# Mutating a minibinder against an Arthrobacter DUF4307 protein

The target is a DUF4307 domain-containing protein from Arthrobacter.

Target sequence: MVATGVFSIFAGTPEVSSKDVGFSIDGPAVARVDYEVTKDPGATAQCAVQVLNQSYAIVGWTVVTIPPTNSQSVDGGTSSHSTTVRTESQGVSGGINACWILEES

Starting binder: PTLYNLDIYADGELLGRGAIFDDEDETIVPIPDSDAPALTVRVDAPDLPVEVTLDRPNRARVRRLR

Structure prediction before any mutation:
Amino acid sequence: MVATGVFSIFAGTPEVSSKDVGFSIDGPAVARVDYEVTKDPGATAQCAVQVLNQSYAIVGWTVVTIPPTNSQSVDGGTSSHSTTVRTESQGVSGGINACWILEES
Amino acid sequence: PTLYNLDIYADGELLGRGAIFDDEDETIVPIPDSDAPALTVRVDAPDLPVEVTLDRPNRARVRRLR
Repeated sequence: MVATGVFSIFAGTPEVSSKDVGFSIDGPAVARVDYEVTKDPGATAQCAVQVLNQSYAIVGWTVVTIPPTNSQSVDGGTSSHSTTVRTESQGVSGGINACWILEES
Repeated sequence: PTLYNLDIYADGELLGRGAIFDDEDETIVPIPDSDAPALTVRVDAPDLPVEVTLDRPNRARVRRLR
């Protein structure tokens, strides 16, 4: 009960969140997307990783699985990831479309 | 490989966008939480038959029909 006010703020916290860190467009057929995922360490999540062109059309799309992490994580469930995404044509940006928790980690 | 864009609808309203490569059998498109009884998918190819199902409560699973 000691931190009741703080825990009340966290009551609406999503089960998984992501933060775009950066991306690299490595030519017309491949990009790399760098991001962080925050979740309960024992949970398994998936994220849709996308690459967009100048017209905001999707030119790359892959779904990755974020496995449970060791209990030795010092970031409270935040892990860093880098995903290579193949693209159909020239991209200009990359990032996370969304992440979700898989039931039964 | 060719990438096809996928638009996911419920009751005429766009819920989310994703894509699938022509060498893939299945992909997942995240959508807002939905209680719709059925989803529709529009593909940007004239002849790419797919099936879409709601993968509770916030994902559309799109599978190639062979």

All structures and effects on binding described here are computed predictions, presumably reasonable but not measured.

## The strands beside target Trp61 and Arg86

Trial 1 gives the starting binder, our first reference, tyrosine in place of Phe21, isoleucine in place of Thr27 and phenylalanine in place of Arg59. The predicted complex is much looser. Phe21 rests against target Arg86 and Thr87, whereas tyrosine only grazes the target. Isoleucine lacks the hydroxyl needed for Thr27's hydrogen bond to target Trp61, and neighbouring binder Ile28 loses its backbone bond to that tryptophan. Position 59 still meets target Trp100, so the other mutations look more suspect.

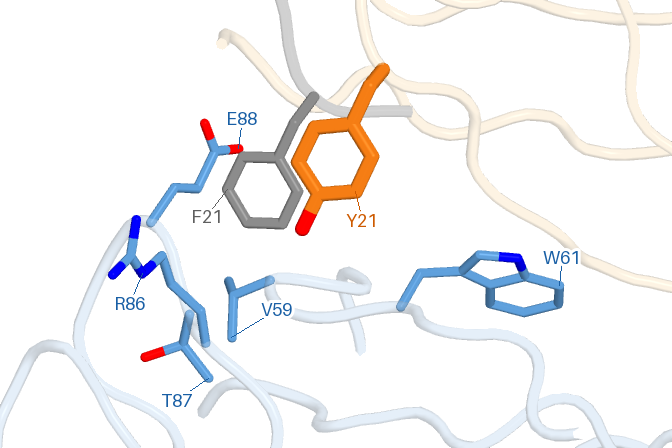
Tyrosine in place of Phe21 near target Trp61 and Arg86, with the old side chain gray, the new one orange and target residues blue. The close-ups each come from a single predicted structure, whose polar contacts are dashed; the discussion ignores those that don't recur across predictions.

Trial 2 puts aspartate in place of Asn5, phenylalanine in place of Arg17 and glutamine in place of Phe21. Predicted binding is lower. Asn5 hydrogen-bonds to the backbone of target Ile58, and aspartate, lacking the amide donor, does not. Glutamine bonds to the backbone of target Arg86 but gives up Phe21's packing, apparently a poor exchange.

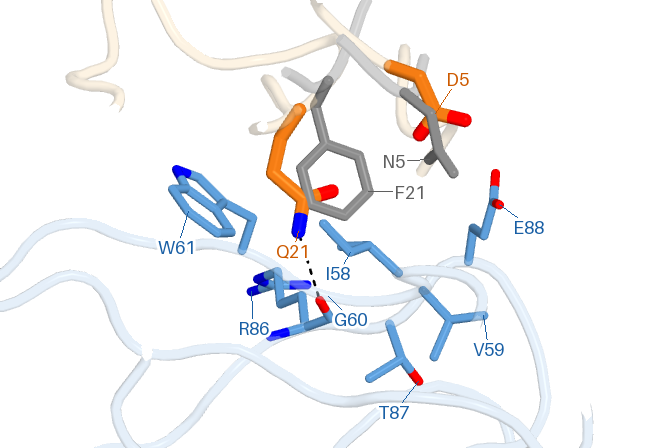
Glutamine in place of Phe21 and aspartate in place of Asn5, near target Ile58 and Arg86.

In trial 3, proline in place of Asp25 and glycine in place of Pro46 leave the binder's predicted potency about the same. Neither loop position keeps a contact with the target before or after, and the reference is retained.

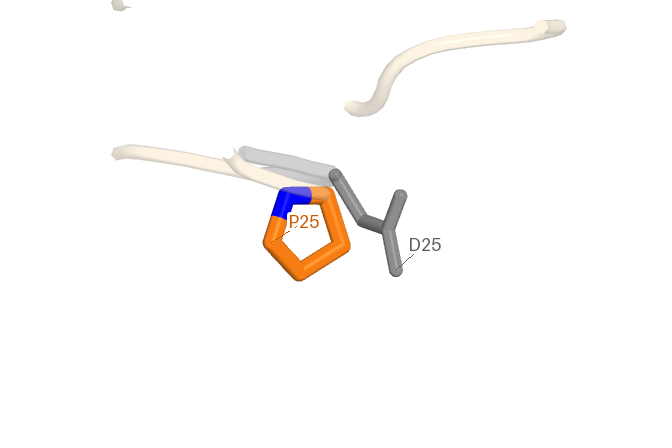
Proline in place of Asp25, with no target residue near enough to draw.

Trial 4, with isoleucine in place of Thr2 and tryptophan in place of Thr27, gives a far looser modelled complex. Position 2 only brushes target Glu88 either way. The bulky tryptophan finds no lasting contact, and the bonds from binder positions 27 and 28 to target Trp61 vanish again. Small, polar threonine may help hold this strand in position.

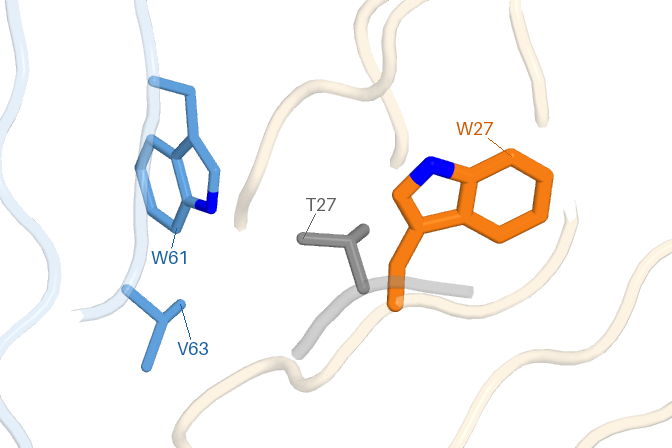
Tryptophan in place of Thr27, beside target Trp61 and Val63.

## The surface around target Ile58, Trp61 and Trp100

For trial 5, with lysine in place of Gly18, methionine in place of Ala19 and lysine in place of Arg56, computed binding is much lower. Ala19's methyl group sits against target Ile58 and Trp61, with Gly18 alongside. Longer side chains may not fit there, but the variant has no reliable pose to confirm this.

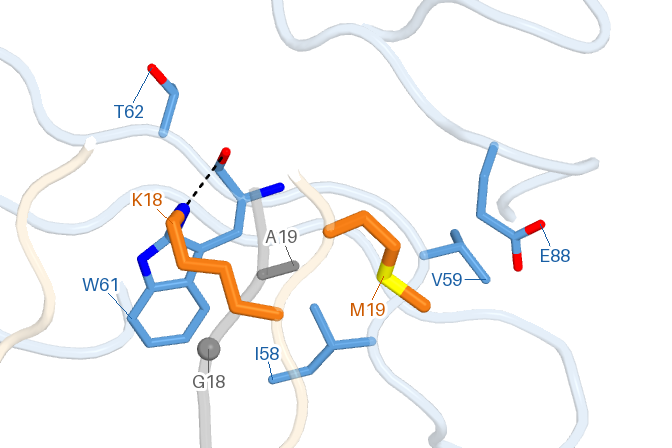
Methionine in place of Ala19 and lysine in place of Gly18, near target Ile58 and Trp61.

In trial 6, tyrosine in place of Pro1, leucine in place of Gly18 and tyrosine in place of Pro30 are predicted to render the binder far less potent. Pro30's compact ring nestles among target Ala48, Trp61, Ala98 and Trp100, of which tyrosine keeps only Ala98. Binder Ile28 also loses its backbone bond. New packing by Tyr1 on target Arg86 and Leu18 on target Trp61 apparently cannot compensate.

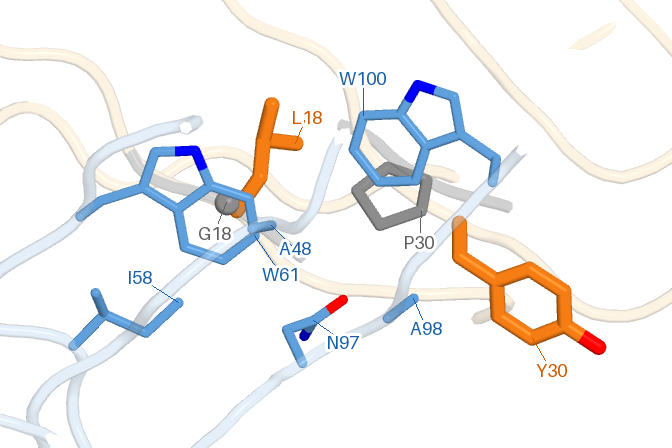
Tyrosine in place of Pro30 and leucine in place of Gly18, near target Trp61, Ala98 and Trp100.

Trial 7 uses glutamate in place of Ala19 and isoleucine in place of Pro30. The complex is expected to be much looser, and no dependable pose emerges. Glutamate would bring charge to alanine's nonpolar contact, while branched isoleucine may fit proline's niche poorly. Either could be responsible.

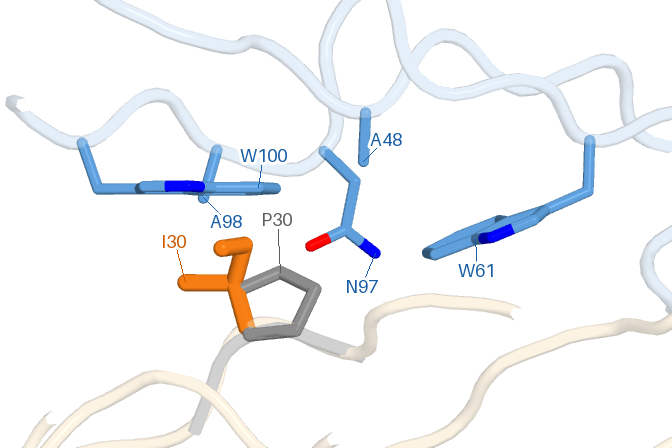
Isoleucine in place of Pro30, overlaid on the earlier pose near target Ala48, Trp61 and Trp100.

## Positions behind the interface

Trial 8 puts valine in place of Ile8, tyrosine in place of Leu14 and aspartate in place of Ala38. Predicted binding is higher, and all three carry forward into the new reference. None has a lasting target contact before or after. Elsewhere, binder Arg17 gains a hydrogen bond to the backbone of target Tyr56 and packing against target Ile58, while binder Ile28 reaches target Val63. This suggests an indirect adjustment of the binder's sheet, though no single mutation can be credited.

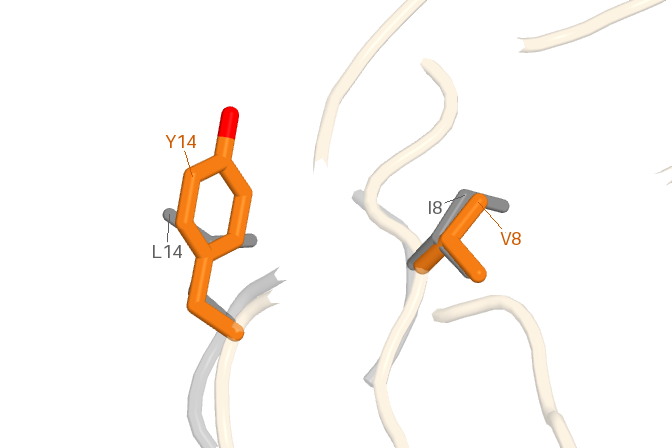
Valine in place of Ile8 and tyrosine in place of Leu14, with no target residue within drawing range.

In trial 9, valine in place of Asp44 and glycine in place of Pro46 make the binder more potent in the prediction, and both join the reference. These loop positions stay off the target, and binder Ile28 loses its contact with target Val63, so the contacts do not explain the gain. Gly46 also appeared in the neutral third trial, but with another partner and background.

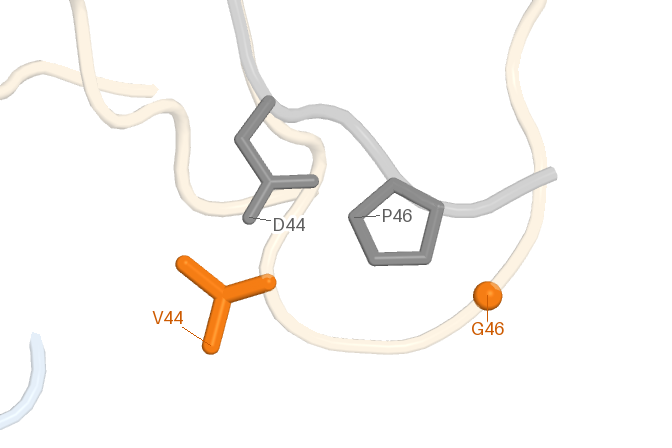
Valine in place of Asp44 and glycine in place of Pro46, with the old binder overlaid on the new pose and no target residue nearby.

## The flanks at target Trp100, Arg86 and Tyr56

Trial 10 brings tyrosine in place of Pro30, arginine in place of Asn58 and tyrosine in place of Arg59. The modelled complex is far looser than with the updated reference, and the binder cannot be placed reliably. All three original residues lie by target Trp100. Tyrosine at position 30 is shared with trial 6, making it a plausible cause.

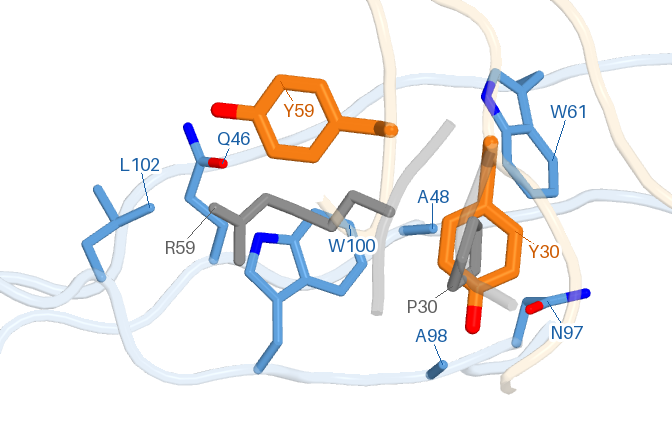
Tyrosines in place of Pro30 and Arg59, overlaid on the earlier pose near target Trp61 and Trp100.

For trial 11, with tyrosine in place of Thr2 and arginine in place of Asp23, expected binding is much lower. Position 2 remains marginal. Asp23 forms a salt bridge with target Arg86, and reversing the charge removes it and probably adds repulsion. Binder Ala19 gains a backbone bond to target Trp61 as binder Ile28 loses its own, and Pro30 parts from target Ala48 and Trp61, suggesting that the binder shifts.

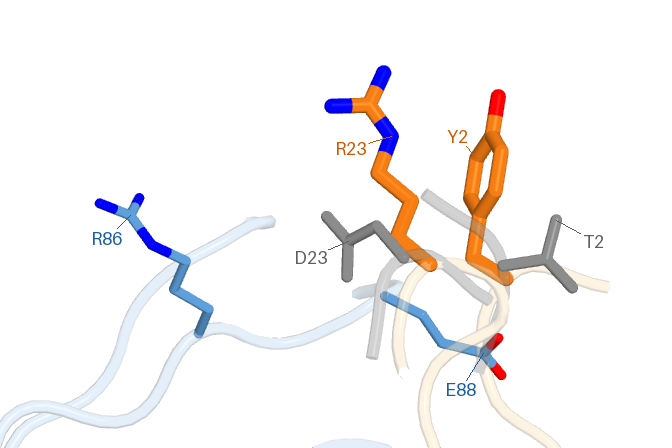
Tyrosine in place of Thr2 and arginine in place of Asp23, near target Arg86 and Glu88.

In trial 12, tryptophan in place of Arg17 and tyrosine in place of Phe21 sharply reduce predicted potency. Tryptophan still lies against target Ile58 but drops arginine's bond to target Tyr56. Tyrosine bonds to the backbone of target Arg86 while surrendering packing on target Thr87 and Glu88. The backbone bond to target Trp61 again passes from binder Ile28 to Ala19. Both Tyr21 variants fare badly, so the added hydroxyl may be hard to accommodate.

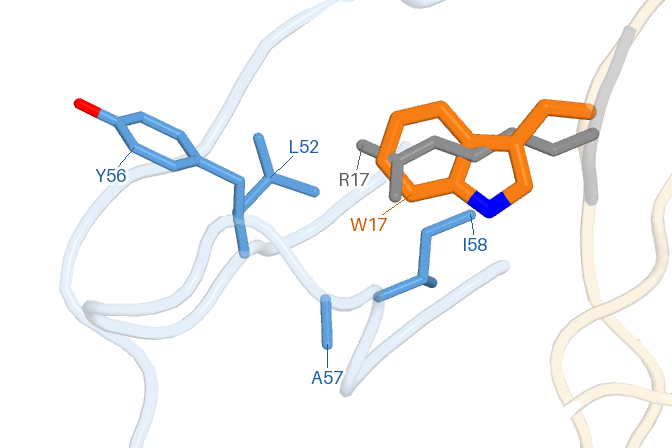
Tryptophan in place of Arg17, near target Tyr56 and Ile58.

Trial 13 has tryptophan in place of Asn5, isoleucine in place of Gly18 and tryptophan in place of Phe21. The computed complex is looser. Both tryptophans preserve the old contacts, Trp5 adds packing on target Ala57, and Ile18 and Trp21 engage target Trp61. However, binder Arg17 and Thr27 lose their hydrogen bonds, and Ala19 leaves target Ile58. The extra bulk seems to gain contacts at its neighbours' expense.

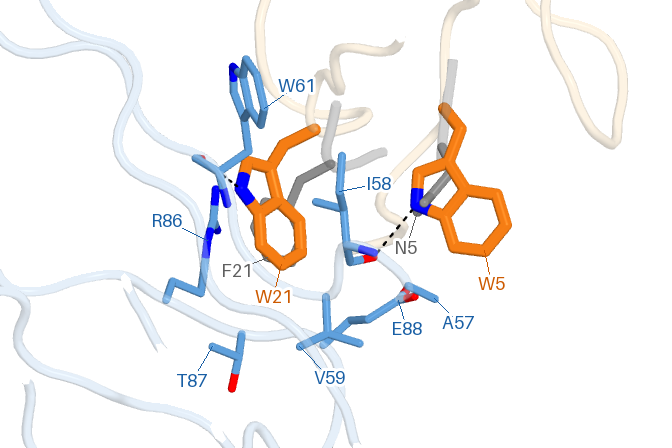
Tryptophans in place of Phe21 and Asn5, near target Ile58, Trp61 and Arg86.

For trial 14, with serine in place of Asn5, proline in place of Arg17 and valine in place of Ala19, predicted binding is far lower, with no trustworthy pose. All three original residues contact target Ile58. Serine may be too short, proline may disrupt the strand, and valine may crowd the site. Every variant that enlarges Ala19 lacks a reliable pose, although each carries other mutations.

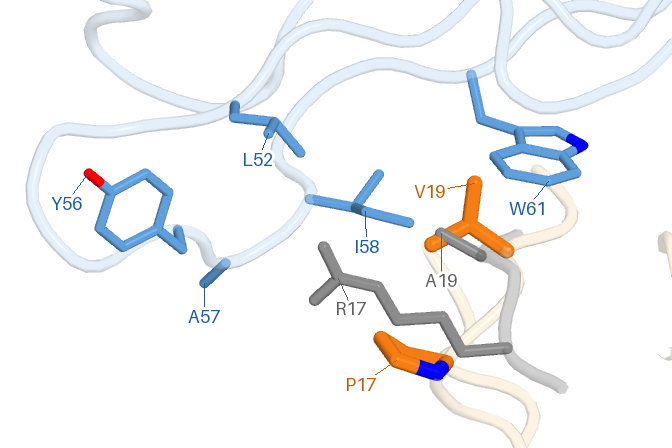
Proline in place of Arg17 and valine in place of Ala19, near target Tyr56, Ile58 and Trp61.

In trial 15, tryptophan in place of Arg17, methionine in place of Asn58 and isoleucine in place of Arg59 are expected to render the binder less potent. Tryptophan trades the bond to target Tyr56 for one to target Gln50. Methionine loses Asn58's faint contact with target Trp100, while isoleucine maintains Arg59's packing there. The drop is smaller than in trial 12, consistent with Tyr21 having contributed to that one.

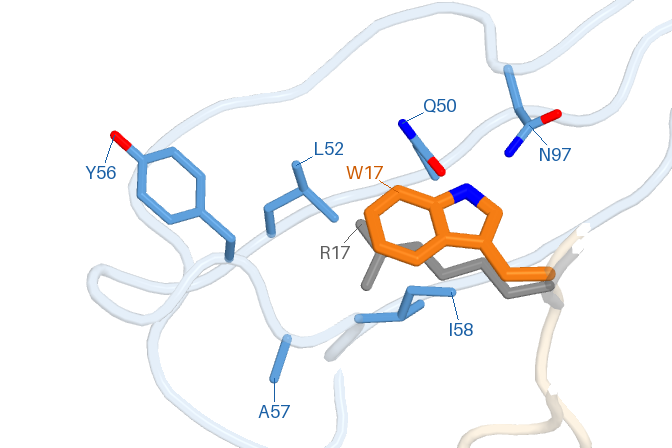
Tryptophan in place of Arg17, near target Gln50, Tyr56 and Ile58.

Trial 16 puts lysine in place of Pro32 and proline in place of Arg59. The predicted complex is looser. Position 32 stays off the target and Pro59 still meets target Trp100, but binder Arg17 loses its bond to target Tyr56. Local contacts explain little, though removing one proline and adding another could alter the backbone.

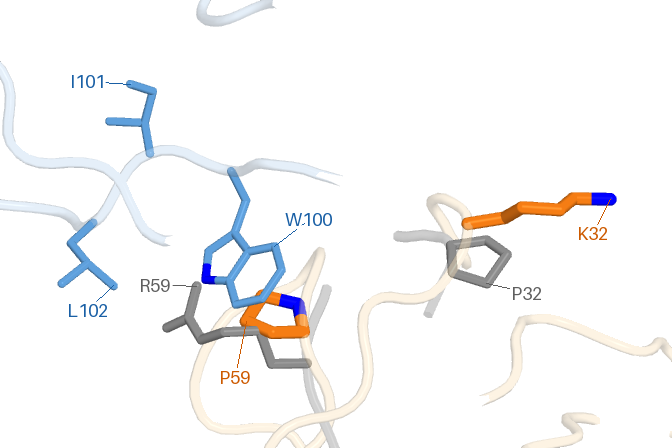
Proline in place of Arg59 and lysine in place of Pro32, with target Trp100, Ile101 and Leu102.

## The whole interface

The best design comes from trial 9 and carries Val8, Tyr14, Asp38, Val44 and Gly46. It is predicted to bind better than the start, with a confidently modelled interface.

Final binder: PTLYNLDVYADGEYLGRGAIFDDEDETIVPIPDSDAPDLTVRVVAGDLPVEVTLDRPNRARVRRLR

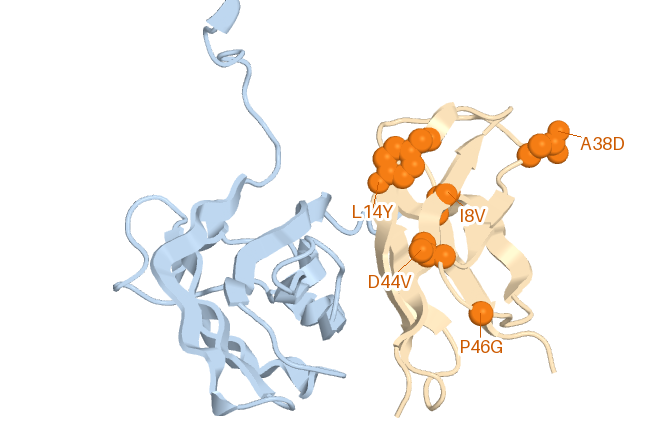
The final complex, with the target pale blue, the binder pale orange and side chains that differ from the start as orange spheres.

The predictions favor compact binder residues around target Trp61: alanine at 19, a hydrogen-bonding threonine at 27 and proline at 30. Binder Ile28's backbone bond to that tryptophan looks especially important, since it is missing in every large decline that still yields a pose.

Around this centre, they favor Phe21's plain aromatic ring and Asp23's negative charge beside target Arg86. Binder Leu3 supplies nonpolar packing and a backbone bond to target Glu88, while Asn5 and Arg17 donate hydrogen bonds to the target's backbone. Binder Arg59 lies against target Trp100, a contact other side chains can also make.

Because the mutations come in groups, these preferences are inferences. The predictions argue against bulk at binder positions 18, 19, 27 and 30, tyrosine at 21 and positive charge at 23. They favor preserving the contact residues and varying positions away from the target, where both improvements arise.